Mutating a minibinder against YbeY

A phenylalanine on one of its helices marks the binding site on our target, the endoribonuclease YbeY from Caulobacter vibrioides. The rest of the site mixes hydrophobic side chains with many acidic ones. All structures and binding outcomes here are computed, and none comes from an experiment.

Target sequence: MTITVDIEIEDEAWTTAEADAEALVWRAAQAVLDAHEDIEGQGIVILLTDDDSVQALNRDFRKKDYATNVLSFPSPPNPEGQIGDIALAYGVCAREAAEQGKPLAHHLQHLVAHGVLHLLGYDHERDDEAEAMEALEREILAGLDVPDPYASDEEGR

Starting binder, 66 residues: MKKFYLEIIMLRILLAQFENAEREERQYYLFEIRKALKKLEDIEETDESIEYTLKKAEEILKENEQ

A model of the two together, with the target as the first chain:
Amino acid sequence: MTITVDIEIEDEAWTTAEADAEALVWRAAQAVLDAHEDIEGQGIVILLTDDDSVQALNRDFRKKDYATNVLSFPSPPNPEGQIGDIALAYGVCAREAAEQGKPLAHHLQHLVAHGVLHLLGYDHERDDEAEAMEALEREILAGLDVPDPYASDEEGR
Amino acid sequence: MKKFYLEIIMLRILLAQFENAEREERQYYLFEIRKALKKLEDIEETDESIEYTLKKAEEILKENEQ
């Protein structure tokens, strides 16, 4: 059974900054899925949107009235096989990439991998969970030639 | 209204929250679901996943009108 990764772009800034944004997102999401053998479900949706949209989601469902870089919303079991939805905020992501001295493409792929892992049940509220999730993220991103996002440097190439 | 998928995500979250809602919370979620559906009444492009979400919302509202 093949898991579908659907990518929706609702802010043109994403494609202005990264003409290949859809392919970048698809590759990162697929790399996470390929690292897992027994995923239950049929589909993931990833929304590339603006800060206001992510702020609205964060406010309405997380009680935090500000934009963050990425939000993941796992779906409860359902007949459609929906695994969940992910939303990324362009302005926050672009600012973070610039502040960390990394290409937006690398930051985008890191955040997509992070978000998909959350949909699959990974968590980072405890230190041991965070270390396991980060280790897997580094492994997946290495396969995409994305530098380790948890190194103490900022410029990875 | 070019952000239909944002509203679909919001509706999906509300549907999930309604399934886990306490009895005293149900009217709040029904109100929010109805409001979200209203924002989507003019949606032009749908697929099977979107249609399932919309139908689930309509079903919940219909079942709770009594």
């Amino acid at each position: 059974m093949t898991i579908t990764v659907d990518i929706e772009i609702e802010d043109e800034a994403w494609t202005t900054a990264e003409a290949d944004a859809e392919a970048l997102v698809w590759r990162a999401a697929q790399a996470v899925l390929d690292a897992h053998e027994d995923i239950e479900g049929q589909g993931i949706v990833i929304l590339l949107t603006d800060d206001d949209s992510v702020q609205a989601l964060n406010r309405d469902f997380r009680k935090k009235d500000y934009a963050t870089n990425v939000l993941s919303f796992p779906s409860p079991p359902n007949p459609e096989g929906q695994i969940g939805d992910i939303a990324l905020a362009y302005g926050v992501c672009a600012r973070e990439a610039a502040e960390q001295g990394k290409p937006l493409a690398h930051h985008l792929q890191h955040l997509v991998a992070h978000g998909v892992l959350h949909l699959l049940g990974y968590d980072h509220e405890r230190d041991d969970e965070a270390e396991a999730m980060e280790a897997l993220e580094r492994e997946i991103l290495a396969g995409l030639d994305v530098p380790d996002p948890y190194a103490s440097d900022e410029e990875g190439r | 209204m070019k952000k239909f998928y944002l509203e679909i995500i919001m509706l999906r979250i509300l549907l999930a929250q309604f399934e886990n809602a306490e009895r005293e919370e149900r009217q709040y979620y029904l109100f929010e679901i109805r409001k979200a559906l209203k924002k989507l009444e003019d949606i032009e492009e749908t697929d099977e996943s979107i249609e399932y979400t919309l139908k689930k919302a309509e079903e919940i509202l219909k079942e709770n009108e009594q």

The binder's first helix lies along the target's L47, L57, F61 and F73, and its third helix reaches the target loop running from P79 to Q82. Every mutation is made in the binder. Each mutant is compared with the template, meaning the best design so far.

1. S49R and T53L change the third helix, where S49 hydrogen-bonds to the target's Q82 and T53 only grazes it. If built, would this mutant bind better than the starting design? Most likely yes, the prediction says, and it becomes the template. R49 keeps the bond to Q82, forms a salt bridge with the target's D6 and lies against G43 and E80. L53 finds no lasting partner. A long, positive side chain reaching into acidic surroundings probably explains the gain, though the mutations are not tested separately.

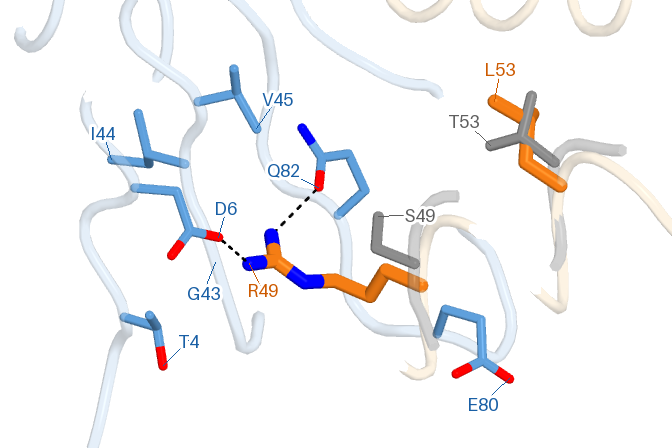
S49R and T53L near the target's D6, G43, E80 and Q82, with old side chains in gray, new ones in orange and target residues in blue. In every panel, a dashed line is a polar contact in that particular model; the discussion ignores those that don't recur across predictions.

2. Y52M and K56R also sit in the third helix. Y52 rests against the target's P79 and E80, while K56 has no regular partner. What happens to the predicted favourability of binding? It goes up, and both mutations join the template. M52 touches E80, and R56 takes over the P79 contact and forms a salt bridge with E80. The binder's L53 now meets E80 too. The pair seems to fit this acidic loop better, but the credit cannot be divided.

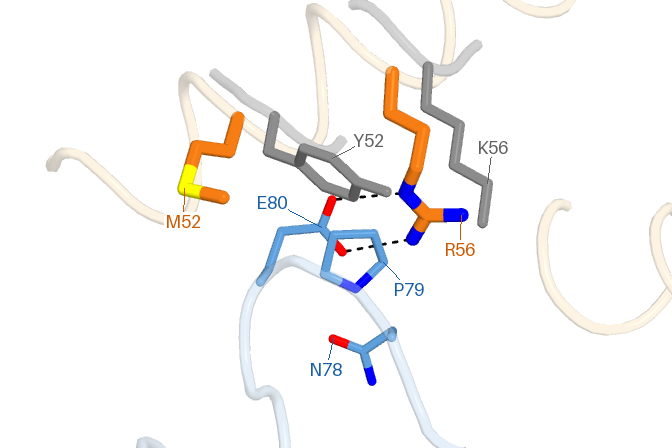
Y52M and K56R beside the target's N78, P79 and E80.

3. Y5A and A16D lie in the first helix. Y5 leans on the target's E8 and hydrogen-bonds to E10 through the backbone, and A16 touches the target's P76. How would you sum up the predicted effect? Binding is unaltered, so the template stays. A5 retains the E8 contact and the backbone bond, suggesting that the ring is dispensable. D16 stays against P76 and adds a hydrogen bond to the target's S75, with no net benefit.

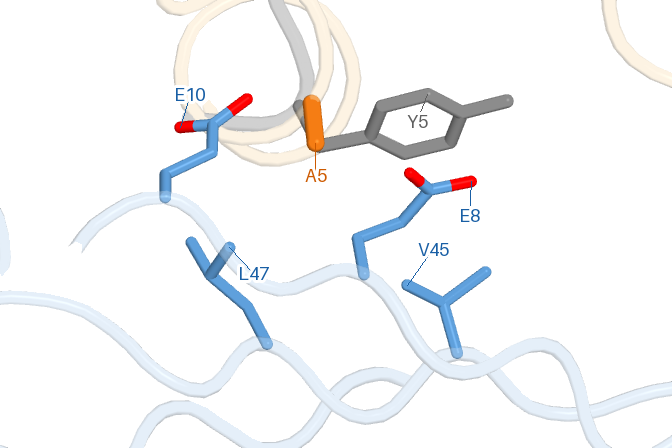
Y5A with the target's E8, E10, V45 and L47.

4. K3Y replaces a loop lysine that forms a salt bridge with the target's D50 and a hydrogen bond with S53. R26K changes a second-helix residue with no stable target contact. Is the pair predicted to be beneficial, detrimental or neutral? Neutral. Y3 hydrogen-bonds to D50, the binder's Y5 settles against the target's E10, and K26 stays out of the interface. These contacts may make up for the lost bridge.

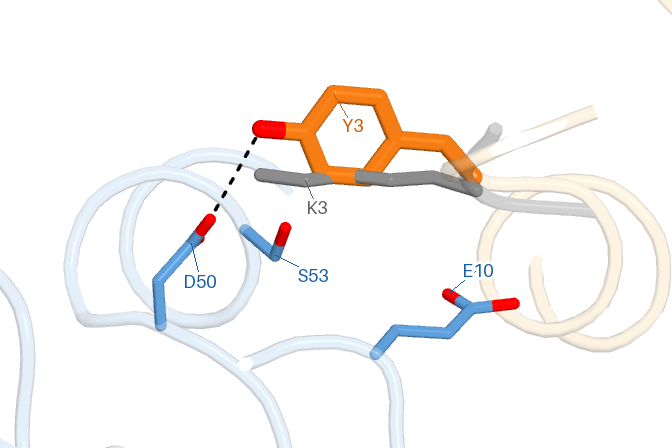
K3Y with the target's E10, D50 and S53.

5. Y5R alters the tyrosine beside the target's E8 and E10, and M52S shortens the methionine lying on the target's E80. In which direction, if any, does predicted binding move? Downward, and the mutant is set aside. R5 gains a salt bridge to E8 and S52 a hydrogen bond to E80, but the binder's F4 loses its backbone bond to E10. The new polar contacts may not repay that loss or the smaller side chain at position 52. Either mutation could be responsible.

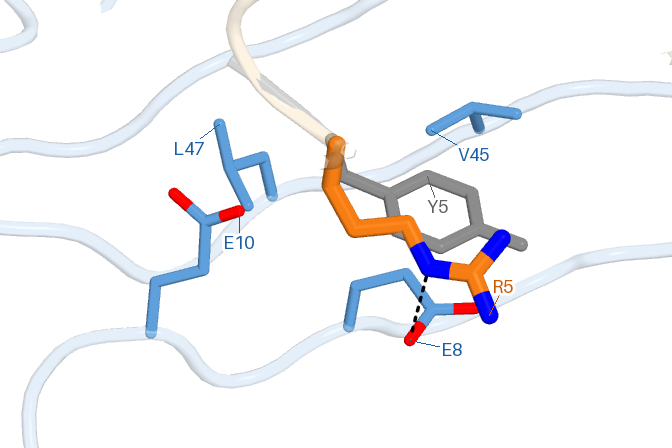
Y5R with the target's E8, E10, V45 and L47.

6. Y5A removes the ring next to the target's E8, this time with E59R at a third-helix position that makes no consistent contact. Is this mutant expected to bind better? No, about the same. A5 still touches E8 and keeps its backbone bond to the target's E10, and the binder's L6 gains contact with the target's L47. R59 finds no partner, so added positive charge seems of little use where it meets nothing.

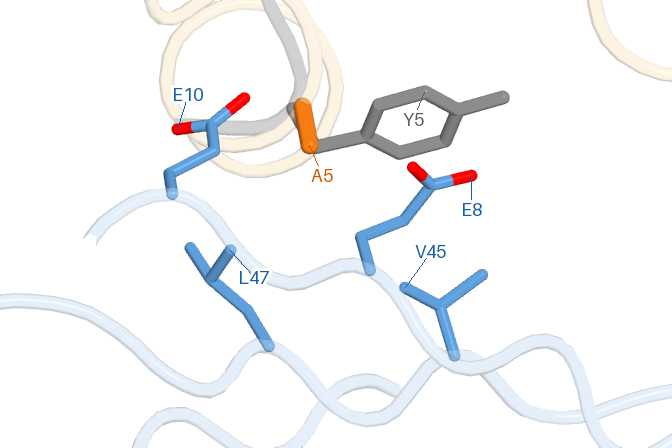
Y5A near the target's E8, E10, V45 and L47.

7. K3Y gives up the lysine that bonds to the target's D50 and S53, while L53V trims the binder leucine resting on the target's E80. Would this mutant be expected to beat the template? Probably not; they would be even. Y3 hydrogen-bonds to D50 and V53 still reaches E80, so a smaller hydrophobic residue appears adequate there.

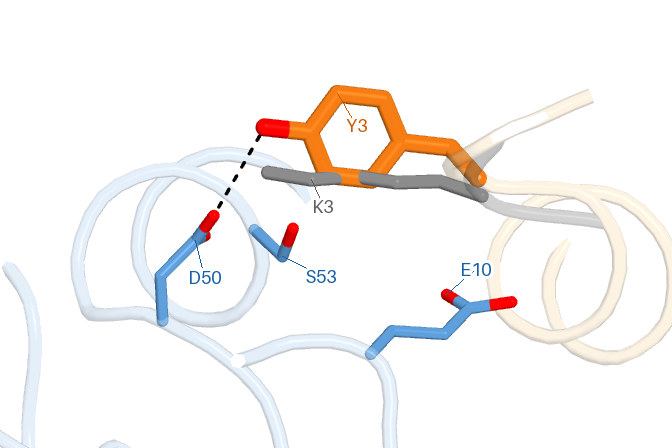
K3Y near the target's E10, D50 and S53.

8. L14N changes a first-helix leucine that touches the target's F61, and F31D changes a second-helix residue outside the interface. How does the computed favourability of binding respond? It is unaffected. N14 still lies against F61, although the binder's Q17 loses touch with that ring, and D31 has no target partner. Position 14 probably sits at the rim of the hydrophobic patch, where a polar residue is acceptable.

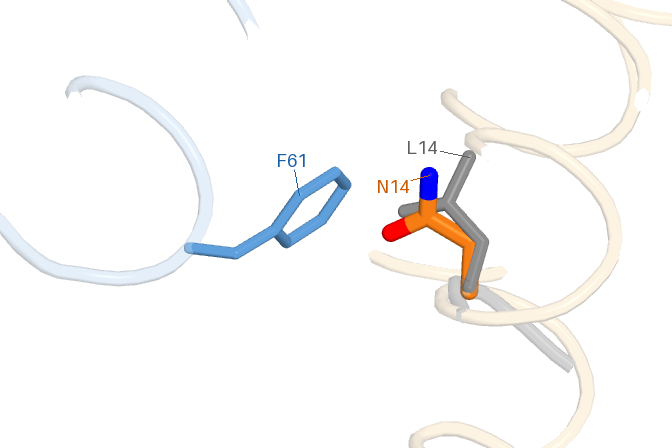
L14N beside the target's F61.

9. K3Y and L14N now come together, replacing the lysine at the target's D50 and S53 and the leucine at its F61. What is the predicted consequence? Binding is unaltered. Y3 bonds to D50 and N14 touches F61, while the binder's Q17 again slips off the ring. The binder's Y5 adds a hydrogen bond to the target's E8 and contact with E10. Both positions appear tolerant, even when changed at once.

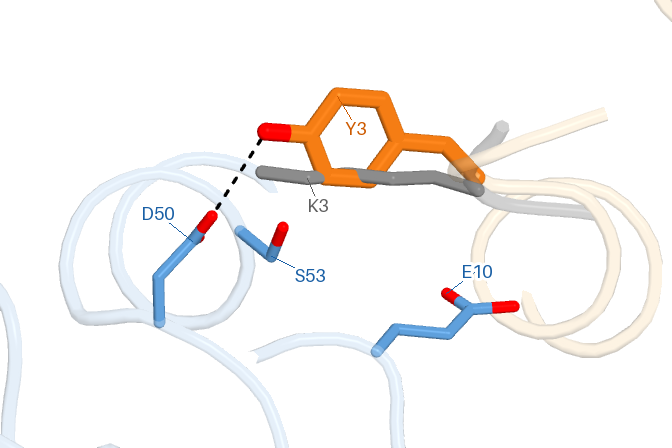
K3Y and the target's E10, D50 and S53.

10. Y5A, at the target's E8 and E10, is paired with L54R, at a third-helix position with no persistent contact. Does the prediction count this as helpful, harmful or neutral? Neutral. A5 preserves the E8 contact and backbone bond, and R54 engages nothing on the target. The binder's L6 gains the target's L47, while R49 leaves the target's G43. The main chain seems to do the useful work at position 5.

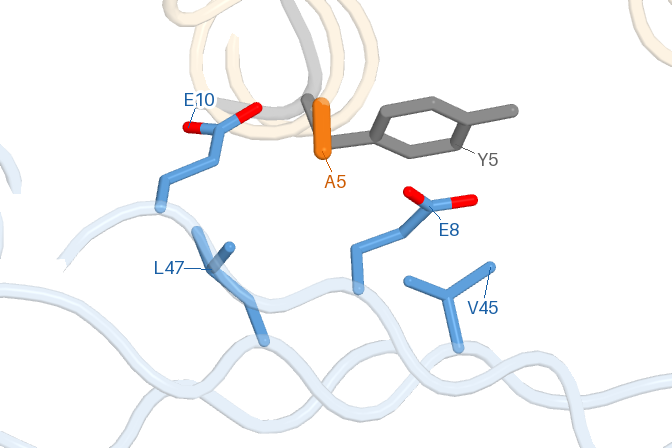
Y5A and the target's E8, E10, V45 and L47.

11. K3Y replaces the partner of the target's D50 and S53, and E45G removes a loop side chain with no settled target contact. Which way does modelled binding shift? Neither way. Y3 hydrogen-bonds to D50, and G45 stays clear of the target. With four different companions, K3Y has given the same result, which suggests that the lysine's salt bridge is replaceable.

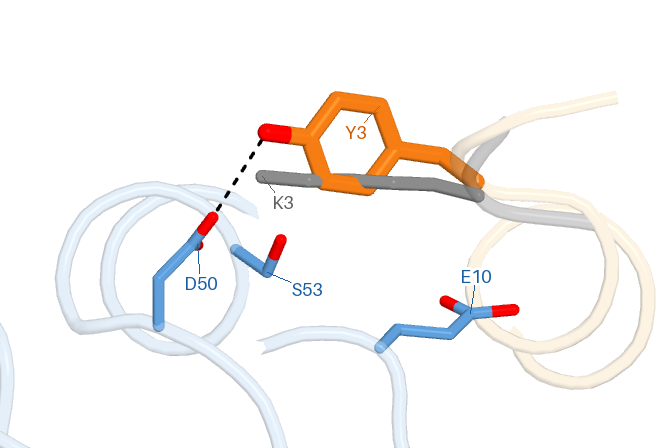
K3Y beside the target's E10, D50 and S53.

12. R49S restores the original serine in place of the arginine that engages the target's D6, G43, E80 and Q82. L53R replaces the leucine against E80. Is binding predicted to improve? No, it is far worse. S49 only brushes E80, and the D6 salt bridge is gone. R53 bonds to the target's N78 and forms a salt bridge with E80, but the binder's R56 loses both P79 and E80. The new arginine probably displaces R56 while leaving the work of R49 undone.

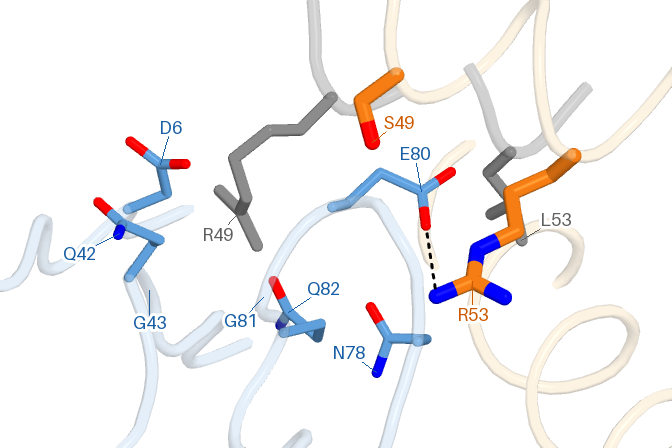
R49S and L53R with the target's D6, G43, N78, E80 and Q82.

13. F4Q and R12Q change the first helix. F4 makes a backbone hydrogen bond to the target's E10, and R12 lies against the target's Q82 and D85, forming a salt bridge with D85. Would this mutant outdo the template? Probably not; it is predicted to fall far short. Q4 hardly reaches E10, and Q12 touches the target's P76 instead of D85. The binder shifts, pulling I9 off the target's L47, and M10 and L14 off its F61. This suggests that the lost bonds help hold the helix in position.

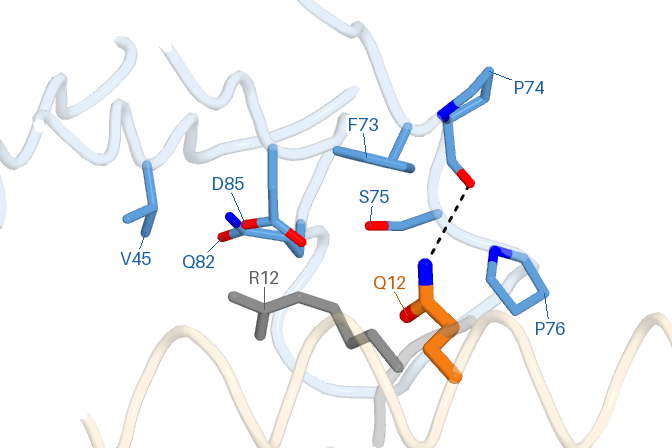
R12Q with the target's P76, Q82 and D85.

14. I13P replaces a first-helix isoleucine that touches the target's F61 and F73. D47S removes a loop charge lying near the like charge of the target's D6. What becomes of the predicted favourability of binding? It drops steeply. P13 keeps F61 but loses F73, and the binder's L6 loses its backbone bond to the target's E10. S47 scarcely meets D6. Relieving repulsion should help if anything, so the likelier culprit is proline, which lacks the backbone hydrogen that a helix needs.

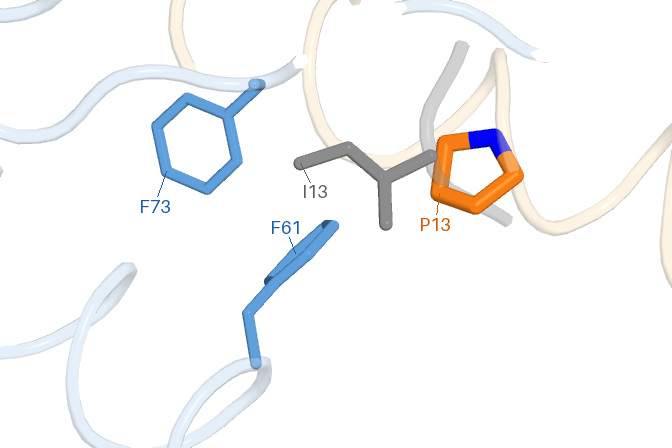
I13P beside the target's F61 and F73.

15. F4R changes the residue whose backbone bonds to the target's E10, and R12A truncates the arginine at the target's Q82 and D85. What is the expected effect overall? Greatly reduced binding. R4 keeps the backbone bond, whereas A12 makes only faint contact with D85. Because the bond at position 4 survives this time, suspicion falls mainly on the missing salt bridge, though F4R may contribute.

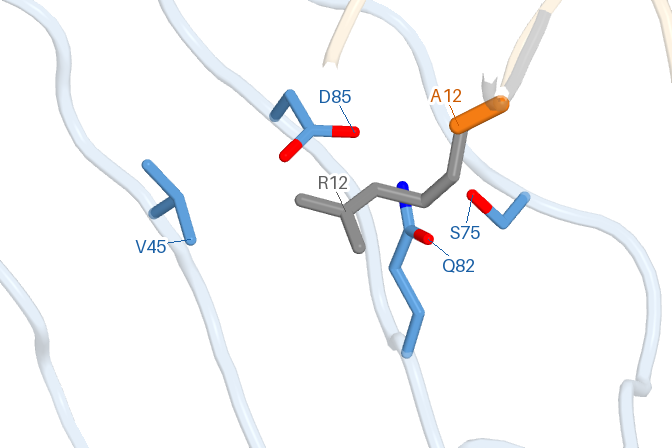
R12A with the target's V45, S75, Q82 and D85.

16. R12M and R49T replace the arginines paired with the target's D85 and D6, respectively, both of which also touch its Q82. Is the predicted effect beneficial, detrimental or neutral? Strongly detrimental. The mutant has no reliable modelled position on the target, so its contacts cannot be described. Neither new residue is charged, and the result is consistent with these arginines acting as anchors.

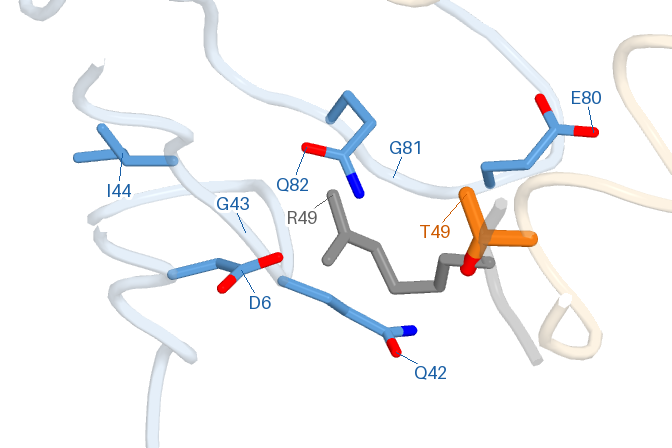
R49T with the target's D6, G43, E80 and Q82.

17. Y5K and L6I alter neighbours whose backbones both bond to the target's E10. Y5 also touches the target's E8, and L6 its S53 and L57. Where does predicted binding go? Sharply downward. K5 forms a salt bridge with E8, and I6 retains S53 and L57 while adding the target's L47. However, binder positions 4, 5 and 6 all lose their backbone bonds to E10. Either the lysine or isoleucine's branch near the backbone may disturb the start of the helix.

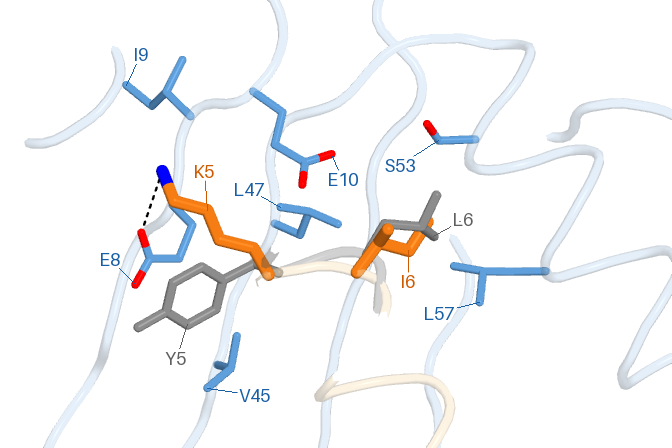
Y5K and L6I with the target's E8, E10, L47, S53 and L57.

The best design is mutant 2, which carries S49R, Y52M, T53L and K56R. It is predicted to bind far better than the starting design, with a confidently modelled interface.

Final sequence: MKKFYLEIIMLRILLAQFENAEREERQYYLFEIRKALKKLEDIEETDERIEMLLKRAEEILKENEQ

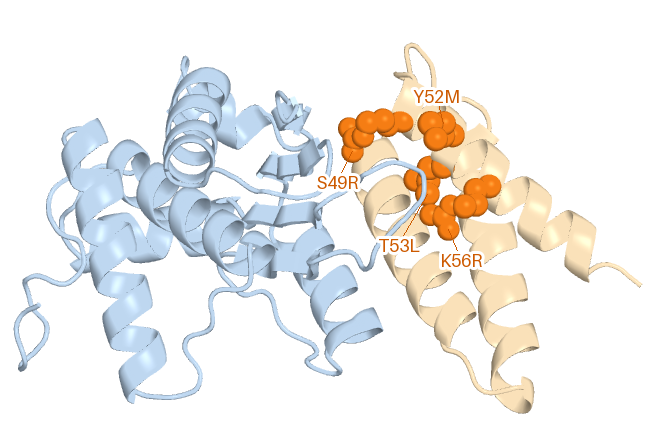
The final complex, with the target in pale blue, the binder in pale orange and the side chains that differ from the start as orange spheres.

The predictions favor a binder with arginines placed to reach the target's acidic side chains: R12 for D85, R49 for D6 and R56 for E80. Every mutant that gives up R12 or R49 fares far worse, although each carries a second mutation. Beside the target's E80, the favored arrangement has methionine at binder position 52 and leucine or valine at 53.

They also favor an unbroken first helix whose backbone at positions 4 to 6 bonds to the target's E10. The binder's hydrophobic L6, I9, M10 and I13 cover the target's L47, L57, F61 and F73, though I9 and M10 are never varied. There is room for tyrosine at binder position 3, alanine at 5, asparagine at 14 and aspartate at 16.

The changes to avoid, judging from paired mutations, are proline at binder position 13, arginine at 53, and a basic residue at 5, serine at 52 or isoleucine at 6. On this target, a new salt bridge is not predicted to pay off when it comes with the loss of existing anchors or the backbone bonds to E10.